# Mutating a minibinder against the amidase AmpD

The target is 1,6-anhydro-N-acetylmuramyl-L-alanine amidase AmpD from Gammaproteobacteria.

Target sequence: MHTDQHWLSEASQVPSPNFDDRPDPDDISLLVIHCISLPPGEFGNACIDQLFCNRLNPDEHPYFKEIHQLTVSSHLVIKRSGEIVQYVPFDKRAWHAGQSNYEGRERCNDFSIGIELEGTEAVPYTEAQYLELAAVVKTLLATYPGLSGQRITGHSDIAPGRKTDPGESFDWQKFYCLLGK

Starting binder: MTPDERNAAIAALYQELRAEFERRFGPENAWVFDMNFDSLFARDQSLAEELARIRREMRELFDEIARR

Co-folded model of the target and the binder:
């Protein structure tokens, strides 16, 4: 696994229009772990791809009319199977963190990579997801010198009181053991 | 306002409006509120970036009107 012009070699590429330029494209210095499923608790569908690409069908669920026009993205989604999908090249700003701050620095989108784990905060993530997350993070740490094992956080840590993901179901100790710590 | 004070203010508004949403539409539907609220801050751009965007969009409007 390696990067090619800021795309992961083993990821399926599903380009999202929901990105813009980083203020400093050389400042990639934080990893943010998220949780996503759409509809909540449903896995293995195309809804996340469709949402991030502004193609969510408003007729497929009672509440999709209220969300299908939202413009959001992350860099990566790791599906339950371990399949990796990439929507935004890493040198571009995805719109994943929202209002946020990390150690007093605001606007975490500017300098972070957003990685979504398909799941819920109540259901364990799969072994395949942990293995692929560790492999992805190792690759990113080797590629971007601003990243470090000390600068990996959950969405809940940069937006406390508003965000709770990846939730109690994410085993940080297991993840760090797989990463080699 | 410090970054932590700004986070706290936005979190307080989030919790207030989410509780109101839950009373009206049920807690099982609160994910709809969450996605909409999060989208309001999804880009989270600096003021300078926001002003540049507003300038561009208004000039595009002027150009469209001029072509009528």

All structures and effects described here come from computation, not from experiment.

## Round 1: N29L/R43L/D44H

By the model's reckoning, the N29L/R43L/D44H variant is a far weaker binder than the starting design, our incumbent. Beforehand, N29 in the binder's second helix hydrogen-bonds to target Y63. In the following loop, R43 rests on target W95, and D44 lies against target G98, Q99 and R107. The variant cannot be placed reliably, so its contacts are unknown and no single mutation takes the blame.

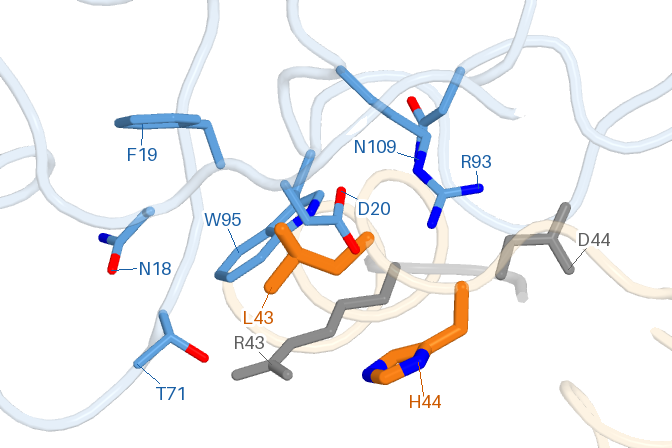
D44H and R43L laid onto the earlier pose near target D20, R93 and W95, with old side chains gray, new ones orange and target residues blue. Each close-up shows one of several predicted models, with close polar atoms joined by dashes; the description keeps to bonds found in a majority of the models.

## Round 2: F41Y/D44K

Following F41Y/D44K, the binder is predicted to hold the target much more weakly. The incumbent's F41 lays its ring against target G98 and Q99. Tyrosine adds a hydroxyl that may be awkward to bury, while D44K puts a positive charge near target R107. Either could hurt, but no dependable model of the complex emerges, and both are dropped.

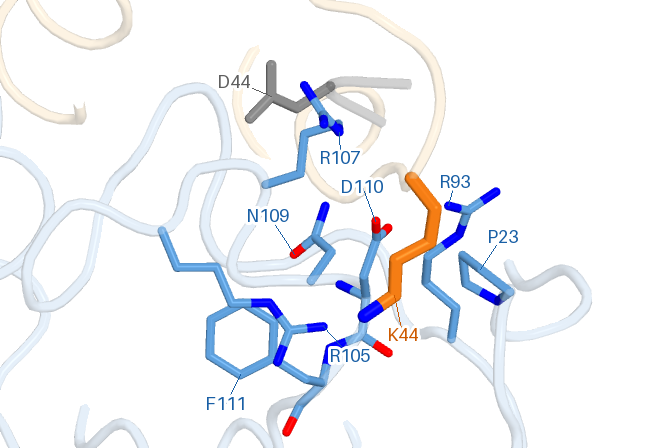
D44K laid onto the earlier pose, among target R93, R105, R107 and D110.

## Round 3: I10V/V32Q/F41R

The modelled affinity conferred by I10V/V32Q/F41R trails the incumbent's by a wide margin. Three nonpolar contacts are altered: binder I10 on target Q99, V32 on target Y63 and E66, and F41 on target G98 and Q99. Smaller or more polar replacements plausibly weaken this packing, though there is no trustworthy pose to check.

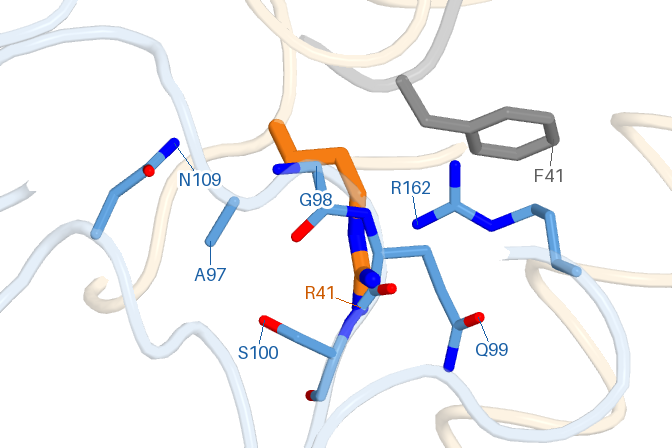
F41R superimposed on the earlier pose beside target G98, Q99 and R162.

## Round 4: I10G/N29V/F41Y

Once I10G/N29V/F41Y is made, the predicted interaction is badly undermined. I10G removes the side chain touching target Q99 and may loosen the binder's first helix, while V29 cannot make asparagine's hydrogen bond to target Y63. The binding mode is again uncertain. F41Y has now appeared in two losing variants, but never alone, so it is only a suspect.

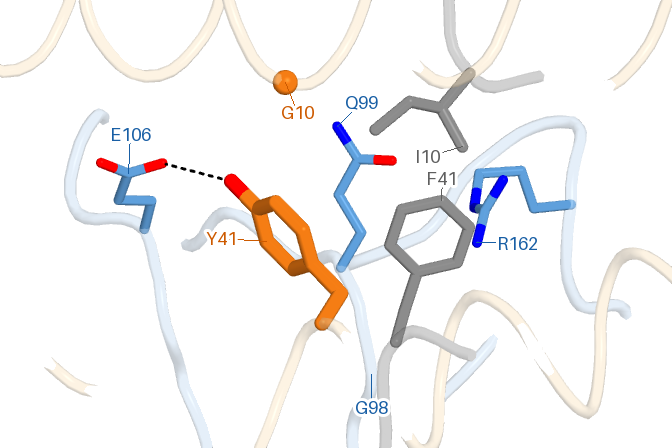
F41Y and I10G with target G98, Q99, E106 and R162.

## Round 5: N7P/N36E/D44R

For N7P/N36E/D44R, the calculation gives much weaker binding. With no credible pose, the explanation rests on general chemistry. N7P gives up a hydrogen bond to target Q99 and puts proline inside a helix. N36E brings an acid near target E66, and D44R brings a positive charge near target R107. The starting design remains the incumbent.

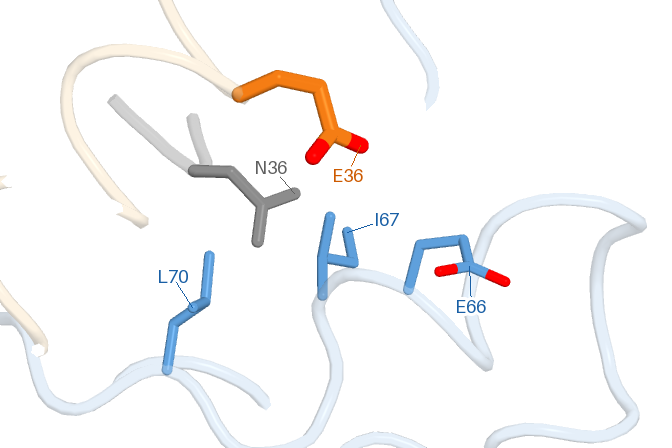
N36E laid onto the earlier pose next to target E66, I67 and L70.

## Round 6: N36V

N36V improves predicted binding and is carried forward. Binder N36, in the second helix, hydrogen-bonds to the backbone of target E66 and leans on target L70, whereas valine only grazes target E66, I67 and L70.

These local contacts do not explain the gain. A small nonpolar residue may sit more comfortably beside that hydrophobic patch, or it may let the binder settle differently. Elsewhere, binder R68 gains a hydrogen bond to the backbone of target P62, while binder V32 loses touch with target E66, and binder D44 with target R107.

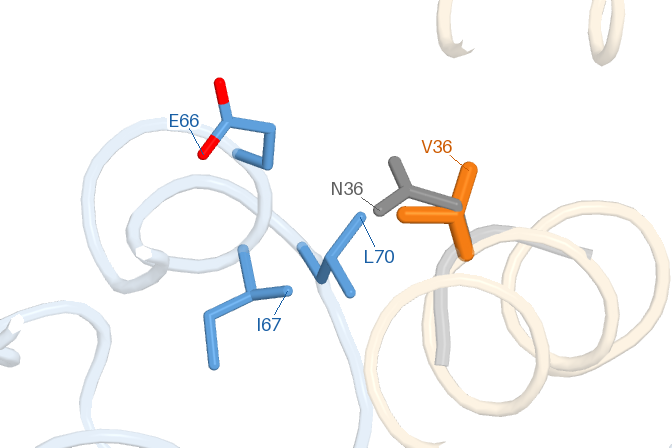
N36V beside target E66, I67 and L70.

## Round 7: I10F/R43E

The model makes I10F/R43E a stronger binder than the incumbent, and both mutations stay. Binder F10 lies against target Q99, just as isoleucine does. The clearer change is in the loop, where binder R43 touches target W95 but sits near the like charge of target R93. E43 instead packs against target R107, forming a salt bridge and a backbone hydrogen bond, although target D110 is close. Removing a positive charge from this arginine-rich area probably helps, but this round cannot divide the credit.

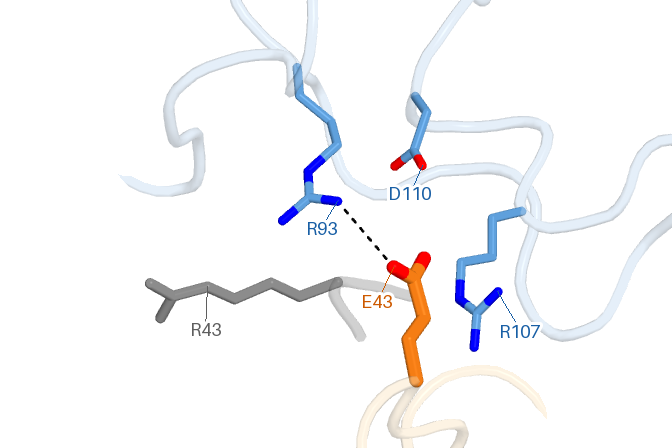
R43E with target R93, R107 and D110, the old binder laid onto the new pose.

## Round 8: R6Q/N7Y

Following R6Q/N7Y, the design is expected to bind more weakly than the incumbent. R6Q trades a salt bridge with target E106 for a hydrogen bond. Binder N7, which by now contacts target P160, becomes a tyrosine spanning target Q99 to N101 and hydrogen-bonding to the backbone of target A159 and P160.

More contacts at one position need not mean a better interface. Binder P3 comes away from target N101, and binder A11 from target G161, suggesting that the bulky ring nudges the first helix aside. The lost salt bridge could matter as much.

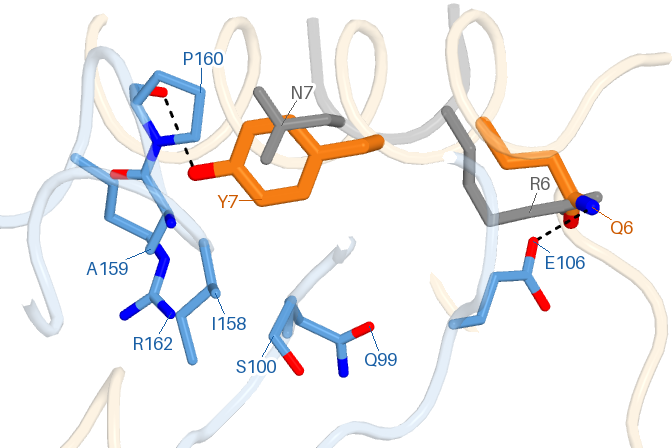
N7Y and R6Q with target Q99, E106, A159 and P160.

## Round 9: E43S

The computed affinity with E43S roughly equals the incumbent's, so E43 stays. Serine keeps the packing and backbone hydrogen bond with target R107, but loses both the salt bridge and the unfavorable approach to target D110. Those two changes may cancel; in any case, a negative charge appears optional here.

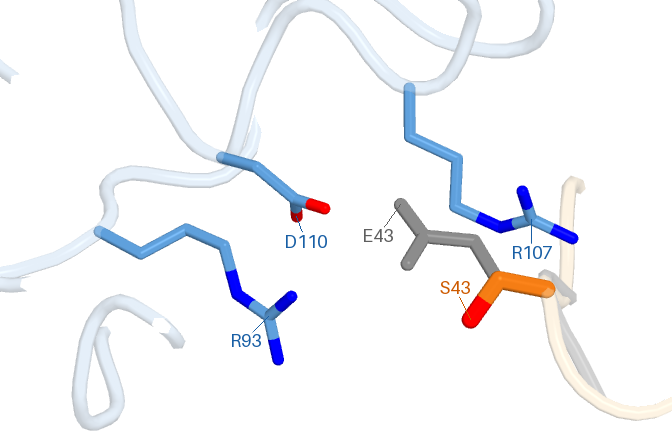
E43S near target R93, R107 and D110.

## Round 10: D4E/Y14A/S39W

Once D4E/Y14A/S39W is introduced, the modelled interaction is weakened, and the set is discarded. Binder position 4 only brushes the target with either acid. Y14A keeps some contact with target R162 but loses the ring and its hydrogen bond to that residue's backbone. S39W extends a contact with target L70 to T71 and V72, hydrogen-bonding to T71, while binder P3 loses target N101. Removing Y14 may outweigh the added packing, though the tryptophan could itself be a poor fit.

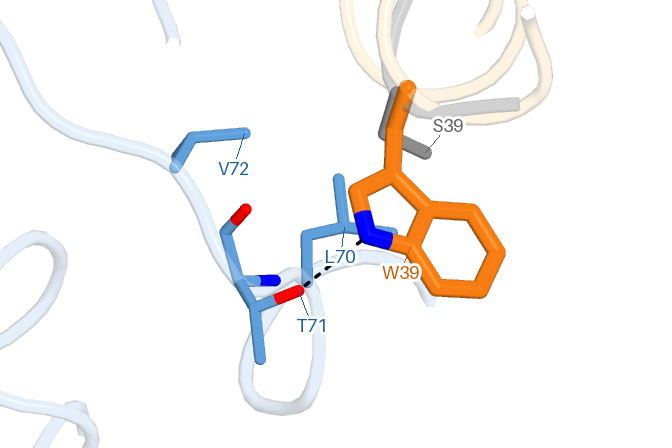
S39W against target L70, T71 and V72.

## Round 11: Y14H/D38H

For Y14H/D38H, computed binding falls far below the incumbent's. Both original residues grip the same target loop: binder Y14 hydrogen-bonds to the backbone of target R162, and binder D38 forms salt bridges with target R162 and K163. Histidine lacks tyrosine's reach and aspartate's negative charge, so that grip probably fails. The model finds no convincing placement for the variant.

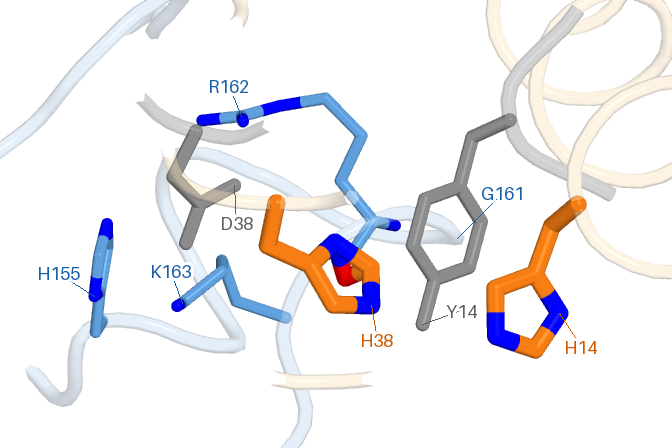
D38H and Y14H with target H155, G161, R162 and K163.

## Round 12: F41L

F41L weakens predicted binding, so phenylalanine stays. Leucine still touches target G98 and Q99, so the contact partners alone do not explain the loss. A likely reason is shape: glycine leaves the target's backbone exposed, and a flat ring can cover it better than a branched side chain.

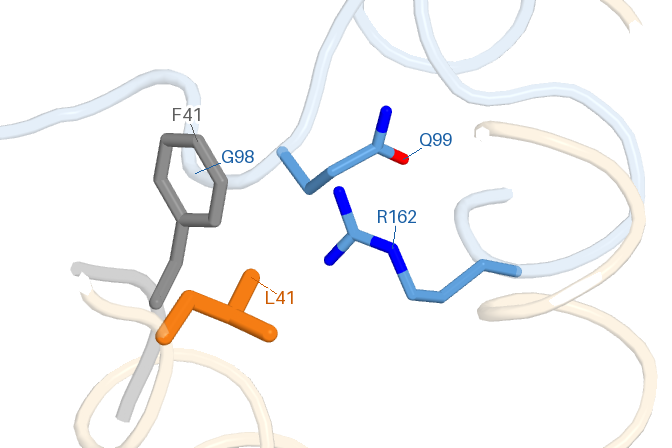
F41L beside target G98, Q99 and R162.

## Round 13: E43R

By the model's estimate, the E43R variant is a far weaker binder than the incumbent. The restored arginine returns to target W95 and abandons every contact with target R107. This single reversion suggests that position 43 contributes much of the gain in round 7. Since serine is tolerated, the trouble is probably arginine's charge or length, more than the missing salt bridge.

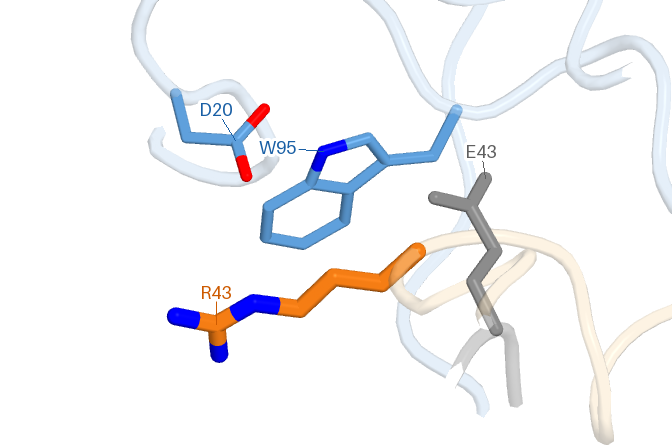
E43R with target D20 and W95, the old binder laid onto the new pose.

## Round 14: N7S/F10Y/E43D

Following N7S/F10Y/E43D, the design is predicted to bind more strongly and becomes the incumbent. Binder S7 hydrogen-bonds to target Q99, replacing N7's bond to the backbone of target P160, and binder Y10 keeps a ring against that same glutamine. Binder D43 retains all of glutamate's interactions with target R107 without crowding target D110. Binder P3 loses its contact with target N101. Reduced repulsion and a better fit around target Q99 are both plausible causes, but neither is tested alone.

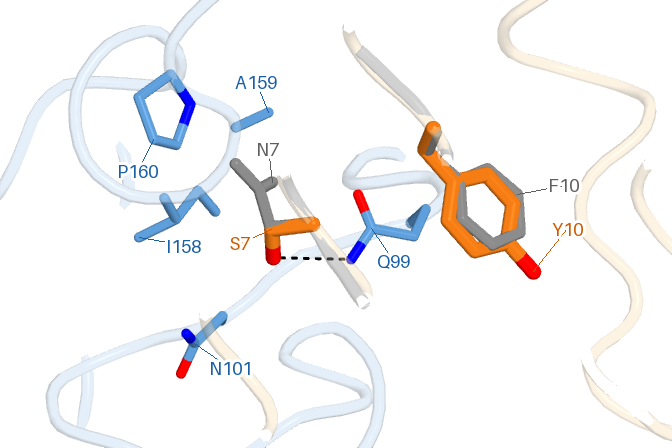
N7S and F10Y with target Q99, N101 and P160.

## Round 15: P3R/W31I

The predicted affinity conferred by P3R/W31I falls far short of the incumbent's. Binder W31 nestles among target L38, P40, H61, Y63, F64 and I67, of which isoleucine reaches only P40 and Y63. Binder R3 keeps proline's contact with target G104 but not with target E106. Among other shifts, binder D4 loses its hydrogen bond to target N101, and binder D43 nears the like charge of target E106. Underfilling the hydrophobic pocket seems the likeliest cause, although P3R may contribute.

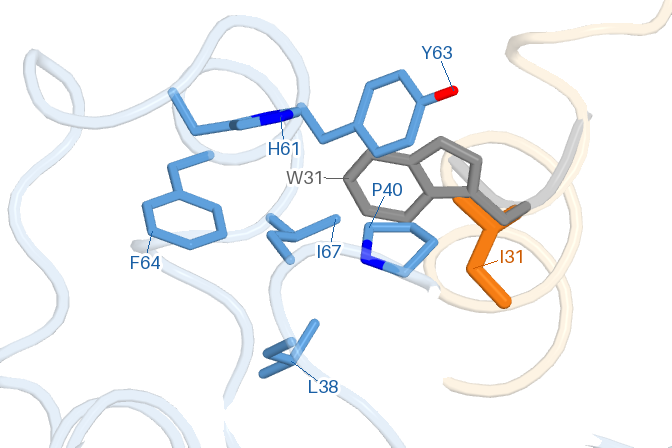
W31I among target L38, P40, H61, Y63, F64 and I67.

## What the predictions favor

The best design is the one from round 14. It carries N7S/I10Y/N36V/R43D relative to the start and is predicted to bind far better, with a confidently modelled interface.

Final binder: MTPDERSAAYAALYQELRAEFERRFGPENAWVFDMVFDSLFADDQSLAEELARIRREMRELFDEIARR

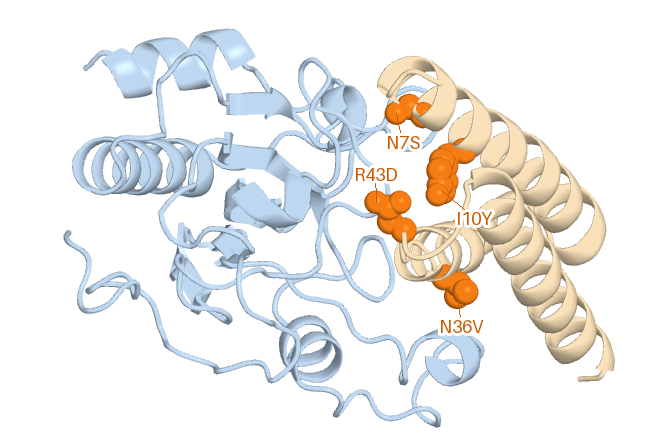
The final complex, with the target pale blue, the binder pale orange and side chains that differ from the start as orange spheres.

The predictions favor a large aromatic at binder position 31, filling the pocket around target Y63 and I67, and phenylalanine at 41, covering target G98 and Q99. They also favor keeping binder Y14 and the acidic D38 against the target's R162 and K163 loop, and binder R6 opposite target E106. Binder position 43 does well with an acid or serine against target R107, and valine beats asparagine at 36. The best design also sets a small polar residue at 7 and an aromatic at 10 against target Q99.

The clearest things to avoid are arginine at binder position 43 and leucine at 41. Variants with a positive charge at 44, glycine or proline within the first helix, or smaller side chains at 14 or 31 also fare poorly in the model. Only positions 36, 41 and 43 are tested by single mutations, so the other preferences are inferred from contacts and combined changes.